User: The target is Stage 0 sporulation protein A homolog, from Bacillota.

Target sequence: MNINEMTVLICDDSMFARKKLSMSISGFGVKAVYEAADGEEAVSKYKEFKPDVVFMDIIMPKVTGIEALKQIIAEDPDAKVIMASSVGTQSHLKDALKSGAVDFLQKPIADNDALNVLENVAKGVL

Starting nanobody, numbered sequentially along the chain: DVQLVESGGGLVQPGGSLRLSCAASESILEFLKMAWYRQGPGEQRELVAVINSNGTAYYADSVKGRFTISRDNAKNMVYLLMSNLRPEDTAVYYCNRVLPPPWGQGTQVTVSS

Folding the sequences together gives this model.
């Protein structure tokens, strides 16, 4: 598939981080970008929009990113979820990968790293 | 955070074989898709082979039937067995995750008579 056909969901409780990544991804020419500020919203938006790619922060209020990941994978085993990791969340990263996340990126997510995710999903490598 | 060290390259005659190794510093890689890439002189780095966490493998058309990717998760190792080598396989070979990584130094493979 092409990047301009892709839909993306960004899940991060930091409005600054979420908005920055959303602007970068929109700038790559994707079809649509959806946002979630917590894990409950992440699961709801996934069910509604079935995005091609999810960027998921590990720690979020209400429902954690790992719990949201588990719910998403239970509903759609083919979901493409990339975890956003920080120094304080690396101990949770193995659990996320065991639960079905396809890979991870270190926060803050650089534009080139986000683009490489989209390209690898579009190519079917991810 | 995770370090990858490629080894096993060298000079080999056409038709020969080499086995490349990729040592990982941490076991987290057992849950990830891993890949070998190569970069020939003056060329872009290209994907050569991918292995899923469950051991299923995919190959670039140029190496199908000649190269075999494998992994040993207990040892945190990924391998590339290269058989029936050709001069066009000459490149620096890199191991990494399928996402944009810090690249290692790679290992040089030179196929020459």
């Amino acid at each position: 598939m092409n990047i301009n056909e892709m839909t993306v969901l960004i899940c991060d409780d930091s409005m600054f981080a979420r908005k920055k990544l959303s602007m970068s991804i929109s700038g790559f020419g994707v079809k649509a970008v959806y946002e979630a500020a917590d894990g409950e919203e992440a699961v709801s938006k996934y069910k509604e929009f079935k995005p091609d790619v999810v960027f998921m922060d590990i720690i979020m209020p209400k429902v954690t990113g790992i719990e949201a990941l588990k719910q998403i994978i239970a509903e759609d085993p083919d979901a493409k979820v990339i975890m956003a990791s920080s120094v304080g969340t690396q101990s949770h990263l193995k659990d996320a990968l065991k639960s079905g996340a396809v890979d991870f990126l270190q926060k803050p997510i650089a534009d080139n790293d986000a683009l490489n995710v989209l390209e690898n999903v579009a190519k079917g490598v991810l | 955070d995770v370090q990858l060290v490629e080894s096993g390259g060298g000079l080999v005659q056409p038709g020969g074989s080499l086995r490349l190794s990729c040592a990982a510093s941490e076991s987290i890689l057992e849950f990830l898709k891993m890949a070998w890439y190569r970069q020939g002189p003056g060329e872009q780095r290209e994907l050569v082979a991918v292995i899923n966490s469950n051991g299923t493998a995919y190959y670039a058309d140029s190496v199908k039937g000649r190269f075999t990717i494998s992994r040993d998760n207990a040892k945190n190792m990924v391998y590339l067995l290269m058989s029936n080598l050709r001069p066009e396989d000459t490149a620096v070979y890199y191991c990494n995750r399928v996402l944009p990584p810090p690249w290692g130094q790679g290992t040089q493979v030179t196929v020459s008579s």

Advisor: The structures and binding effects discussed here are all inferred by computation, not measured.

User: In the first round, which way does affinity move with P100R in the binder's CDR3?

Advisor: Sharply downward, by prediction. P100 rests against the target's helix residues D113 and N116. With arginine there, no reliable binding arrangement emerges, so contacts cannot explain the drop. The starting design remains the template, the best so far on which each round builds.

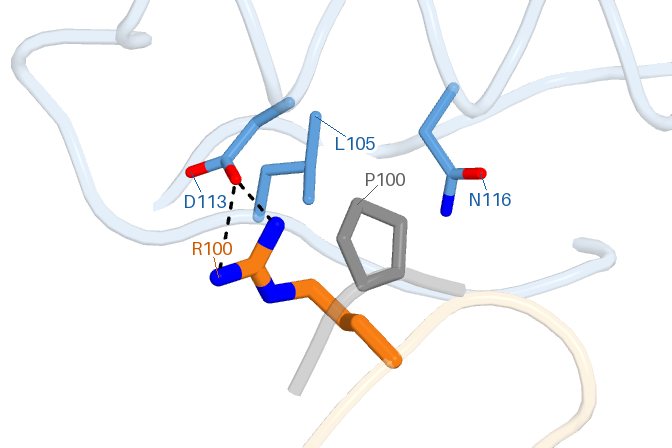
P100R near target L105, D113 and N116, with the old side chain gray, the new one orange and target residues blue. Only one of the repeated predictions is pictured each time, with dashes for its possible hydrogen bonds; the discussion ignores those that don't recur across predictions.

User: Does binding rise with V98P+L99V+P100R+P101S, all in CDR3?

Advisor: Yes, predicted binding rises, and this becomes the template. P98 keeps valine's contacts with target V125 and L126 and adds backbone hydrogen bonds to N116 and N120. The smaller V99 gives up target I82 but retains D103, L105, V117 and L126. R100 forms a salt bridge with target D113, a backbone hydrogen bond to N116 and a contact with L105. S101 hydrogen-bonds to target N112 and D113, where proline had no lasting contact.

No single swap can take the credit. Since P100R fares badly alone, arginine's value seems to depend on the surrounding loop.

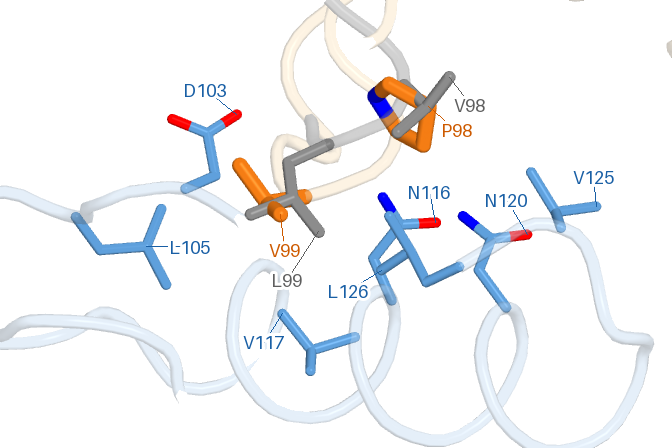
L99V and V98P among target D103, L105, N116, V117, N120, V125 and L126.

User: Does I28L, in CDR1, improve affinity?

Advisor: Yes, predicted affinity improves, and the swap joins the template. Isoleucine touches target K94 and F104, while leucine also reaches L93 and L97. The two are equal in size, so branching farther from the backbone probably suits this largely hydrophobic patch.

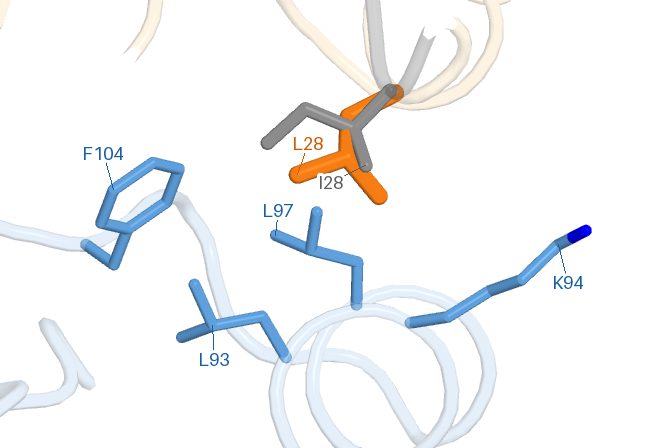
I28L beside target L93, K94, L97 and F104.

User: Could L28Q+R97L+V99I+S101G give a tighter hold?

Advisor: No, the predicted hold is far looser, with no dependable model of the complex. Glutamine puts a polar group at the patch L28 covers, and glycine removes the serine hydroxyl near target D113. Replacing the binder's R97, in CDR3, removes its salt bridge with target D103. Those changes or the bulkier I99 could contribute. The template stays.

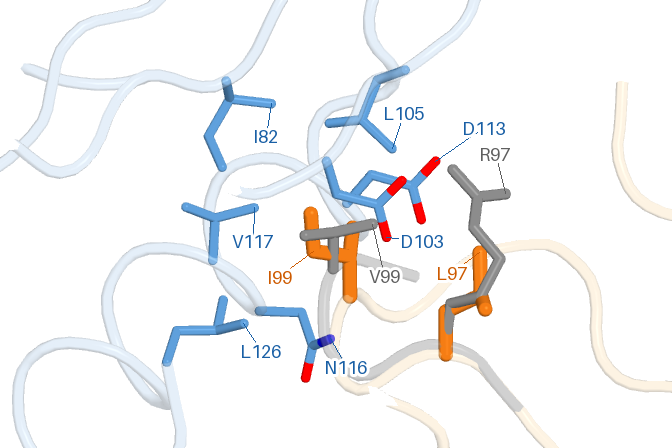
V99I and R97L laid onto the earlier pose, near target I82, D103, L105, V117 and L126.

User: Gain, loss or no change from K33I+Y58K+P102I?

Advisor: A predicted gain, and all three enter the template. In CDR1, K33I trades a hydrogen bond to the target's V125 backbone for hydrophobic contact with L126. In CDR2, K58 hydrogen-bonds to the target's G124 backbone, where tyrosine had no stable contact. Binder position 102 makes no lasting contact either way.

Elsewhere, S101 gains a hydrogen bond to target D113, while L28 loses target L93 and R100 loses L105. A better fit to the target's tail is plausible, but the swaps cannot be separated.

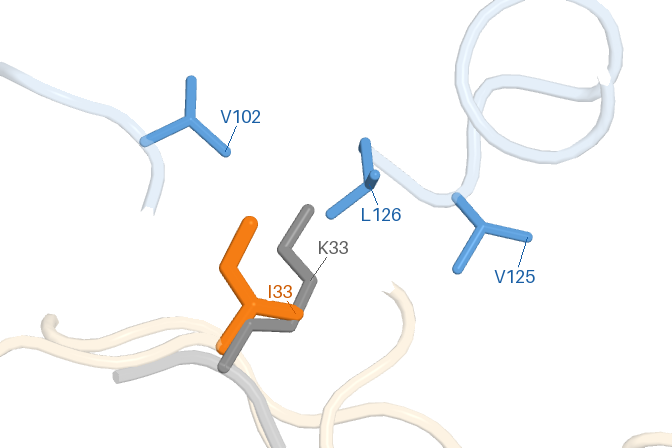
K33I near target V102, V125 and L126.

User: Would it bind better or worse after F31P+L32F+V99I+S101G?

Advisor: Much worse, the prediction suggests, and no credible placement is found. In the template's CDR1, F31 lies against target K94, L97 and K98, and L32 against L97 and D103. Proline removes an aromatic surface, the swaps at 32 and 99 add bulk, and glycine loses a hydroxyl. The cause is unresolved, and none is kept.

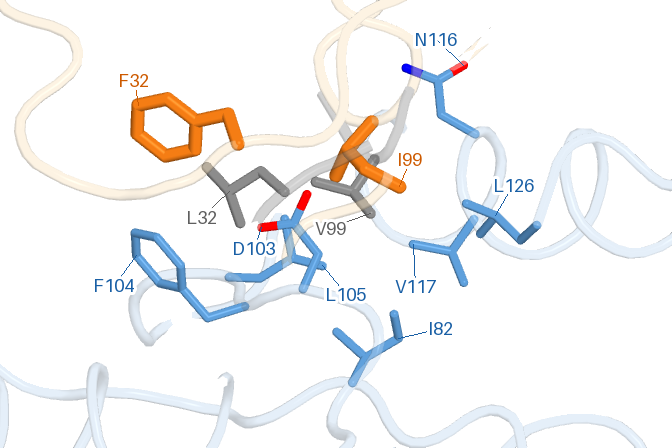
V99I and L32F near target D103, F104, L105, V117 and L126.

User: Where does affinity go with R97A?

Advisor: Downward, in the prediction, so arginine stays. R97 pairs with target D103, hydrogen-bonds to the F104 backbone and leans on F104. Alanine does none of this. The binder's R100 takes up a salt bridge with D103, apparently without making up the loss, and L28 and F31 lose contact with target F104 and K94, respectively.

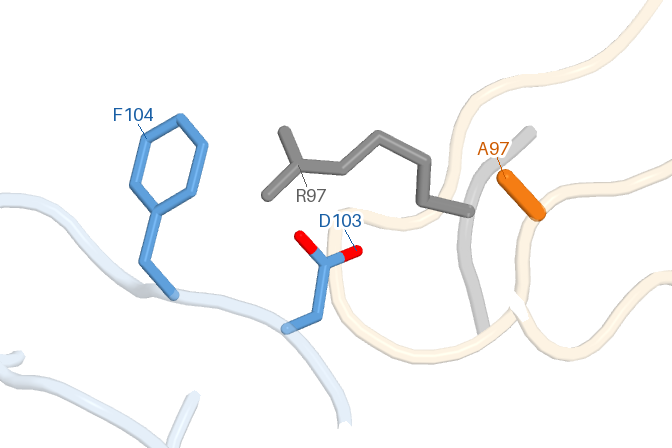
R97A beside target D103 and F104.

User: Does binding rise after F31Q+I33T+P98D+V99K?

Advisor: No, computed binding falls steeply, leaving no trustworthy arrangement to inspect. Each swap makes a nonpolar contact residue polar or charged, which probably suits target L97, L105, V117, V125 and L126 poorly. The template is unchanged.

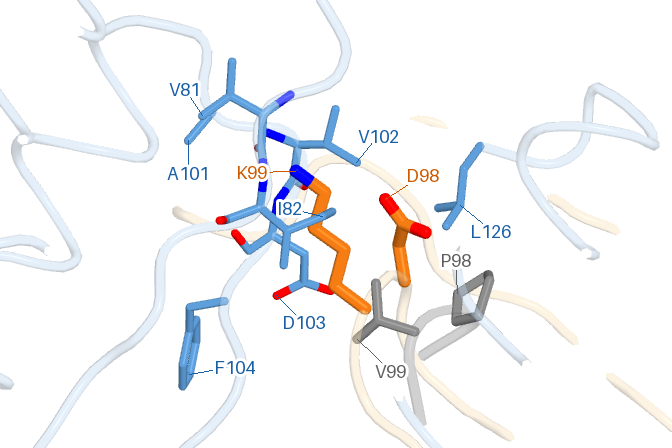
V99K and P98D laid onto the earlier pose, near target I82, D103, F104 and L126.

User: Is affinity improved by R97K?

Advisor: No, predicted affinity drops heavily, and R97 is retained. Lysine keeps the charge but only grazes target D103 and loses the F104 interactions. R100 again pairs with D103, while P98 loses target L126 and V99 loses V117. Arginine's flat, multi-donor tip seems to matter beyond its charge, though the contacts do not explain why lysine fares worse than alanine.

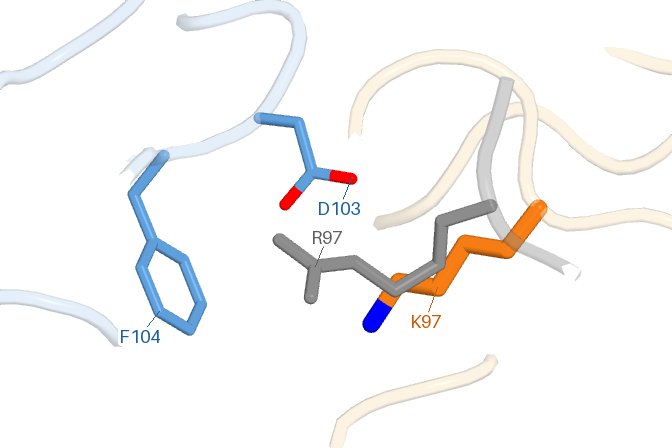
R97K beside target D103 and F104.

User: Might P98G+V99G+R100H tighten the hold?

Advisor: No, the modelled hold is much looser, so the template stands. The glycines make backbone hydrogen bonds to target N120 and N116, but the hydrophobic contacts with L105, V117, V125 and L126 vanish. H100 merely brushes target L105 and D113, with no salt bridge. Backbone bonds alone seem insufficient, and glycines may also make the loop too flexible.

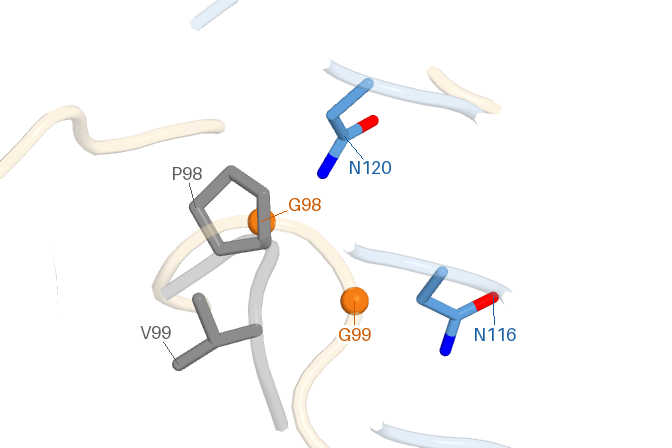
V99G and P98G near target N116 and N120, with the old binder laid onto the new pose.

User: Is R97E+R100S+I102T a gain, a loss or no change?

Advisor: A large predicted loss, without a reliable bound structure. Both arginines that pair with target D103 and D113 are gone, and E97 would put a negative charge near D103, probably repelling it. I102 has no lasting contact to lose. Nothing carries forward.

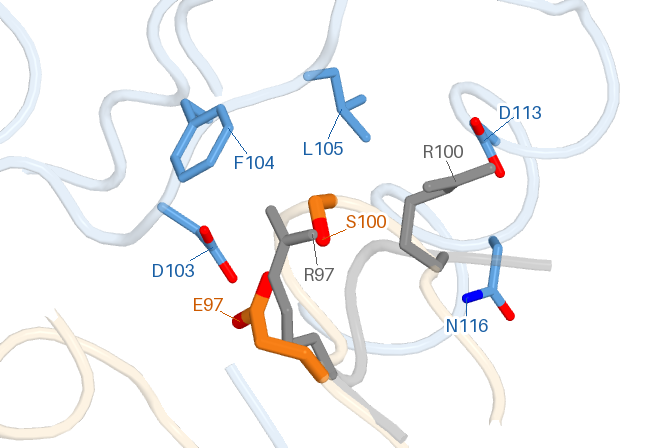
R100S and R97E laid onto the earlier pose, near target D103, F104, D113 and N116.

User: Better or worse with K58I+R100T+S101T?

Advisor: Far worse, as computed, and the binder's placement is uncertain. Isoleucine cannot supply K58's hydrogen bond to target G124, and threonine cannot replace R100's salt bridge with D113. T101 keeps a hydroxyl but adds a methyl group that might crowd the target helix. We keep the template.

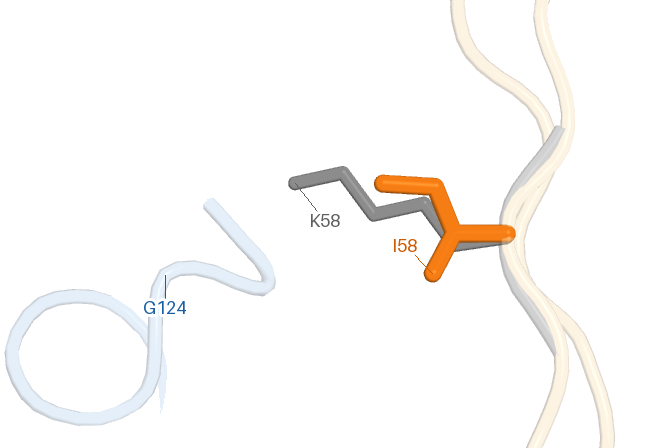
K58I laid onto the earlier pose, near target G124.

User: In which direction does S27R+V99K+R100W move affinity?

Advisor: Far downward, by prediction, with no convincing complex, so these swaps are dropped. In CDR1, S27 only skims target K94, and arginine would bring a like charge near it. K99 would put a charge among hydrophobic target residues, and W100 cannot form the D113 salt bridge. Any of these may contribute.

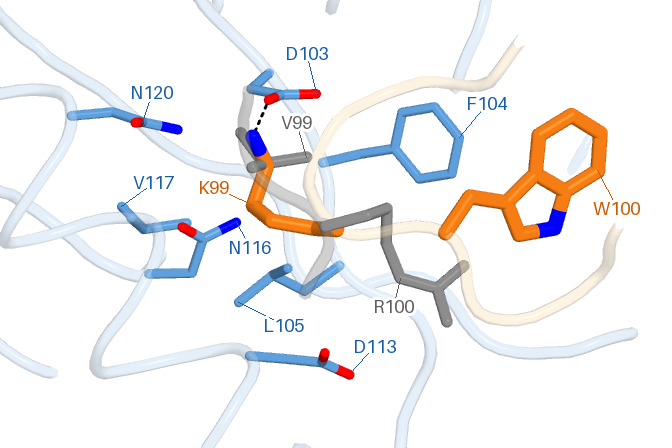
V99K and R100W near target D103, L105, D113, N116 and V117.

User: Does F31E raise binding?

Advisor: No, predicted binding falls sharply, and F31 stays. Glutamate still touches target L97 and K98 but loses K94, and the binder's L28 slips off L97. The binder's E30 gains a salt bridge with K94, apparently too little to compensate. Despite its lysines, this patch seems to prefer a broad nonpolar ring against the leucine and the lysines' hydrocarbon stems.

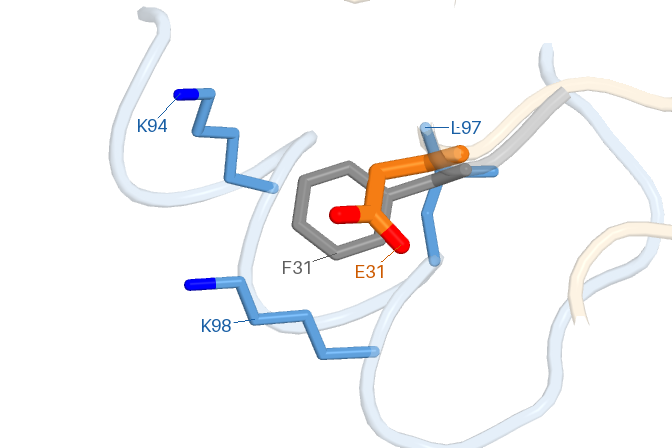
F31E beside target K94, L97 and K98.

User: Does affinity improve with L32I?

Advisor: No, predicted affinity drops, so leucine remains. Isoleucine keeps target L97 but loses D103, and the binder's L28 and R97 both lose target F104. New contacts elsewhere, including R100 with F104 and framework L47 with target V125, do not appear to offset that. Branching next to the backbone may unsettle the neighbouring side chains.

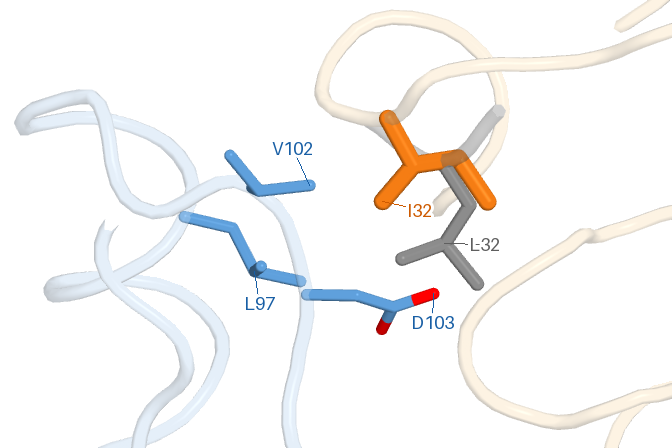
L32I near target L97, V102 and D103.

User: Could the hold be tighter with S27D+P98I+V99L+S101Y?

Advisor: No, a much looser hold is predicted, and the template stays. D27 gains a salt bridge with target K94, but I98 loses L126, and L99 loses L105 while picking up N116 and N120. Y101 lies along the target helix without serine's side-chain hydrogen bond to D113, and R100 loses its backbone bond to N116. The larger residues may displace the loop.

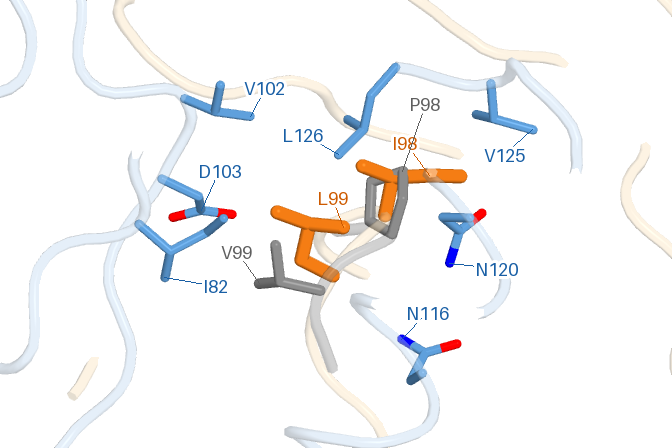
V99L and P98I among target D103, N116, N120, V125 and L126.

User: Gain, loss or no change with I33V+P98S+R100L+S101D?

Advisor: A large computed loss, and none is adopted. V33 still touches target L126, and S98 keeps the backbone hydrogen bonds but loses V125. L100 retains its backbone bond to target N116 without the D113 salt bridge. D101 makes only glancing contact with N112, D113 and N116. Losing a positive charge and adding a negative one beside D113 is a plausible cause.

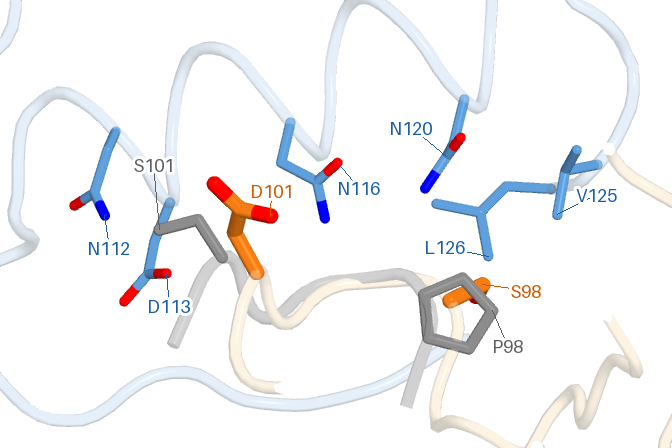
P98S and S101D near target N112, D113, N116, N120, V125 and L126.

User: Which design is best overall?

Advisor: The template from round five, carrying I28L+K33I+Y58K+V98P+L99V+P100R+P101S+P102I. It is predicted to bind far better than the start, with a confidently modelled interface.

Its sequence: DVQLVESGGGLVQPGGSLRLSCAASESLLEFLIMAWYRQGPGEQRELVAVINSNGTAKYADSVKGRFTISRDNAKNMVYLLMSNLRPEDTAVYYCNRPVRSIWGQGTQVTVSS

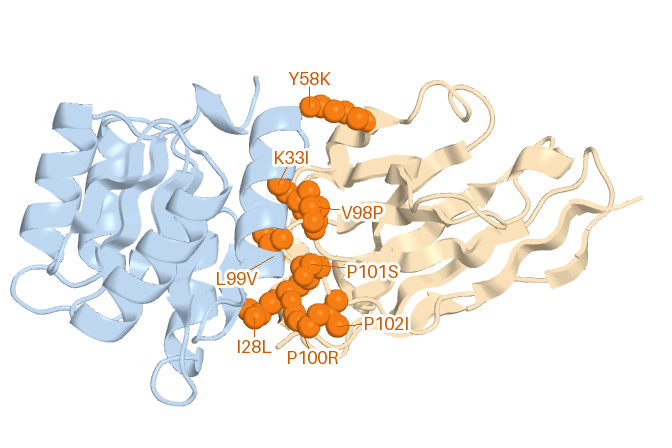
The whole final complex, with the target pale blue, the binder pale orange and side chains that differ from the start as orange spheres.

User: What does this target want from a binder?

Advisor: The predictions favor nonpolar CDR1 side chains over target K94, L97 and F104, specifically leucine at 28 and 32 and phenylalanine at 31. They also favor arginine at binder position 97, engaging target D103 and F104. Single swaps support each of these choices.

The other preferences rest on combined swaps. Compact, nonpolar P98 and V99 cover target L105, V117, V125 and L126, with P98's backbone bonding to N116 and N120. R100 and the small, polar S101 address target D113 and its helix, while I33 and K58 meet the tail at L126 and G124.

The predictions argue against replacing R97, even with lysine, or putting glutamate at 31 or isoleucine at 32. Less conclusively, they disfavor charges or glycines at 98 and 99 and a bulky or acidic residue at 101. Arginine at 100 is favored only along with the reshaped loop around it.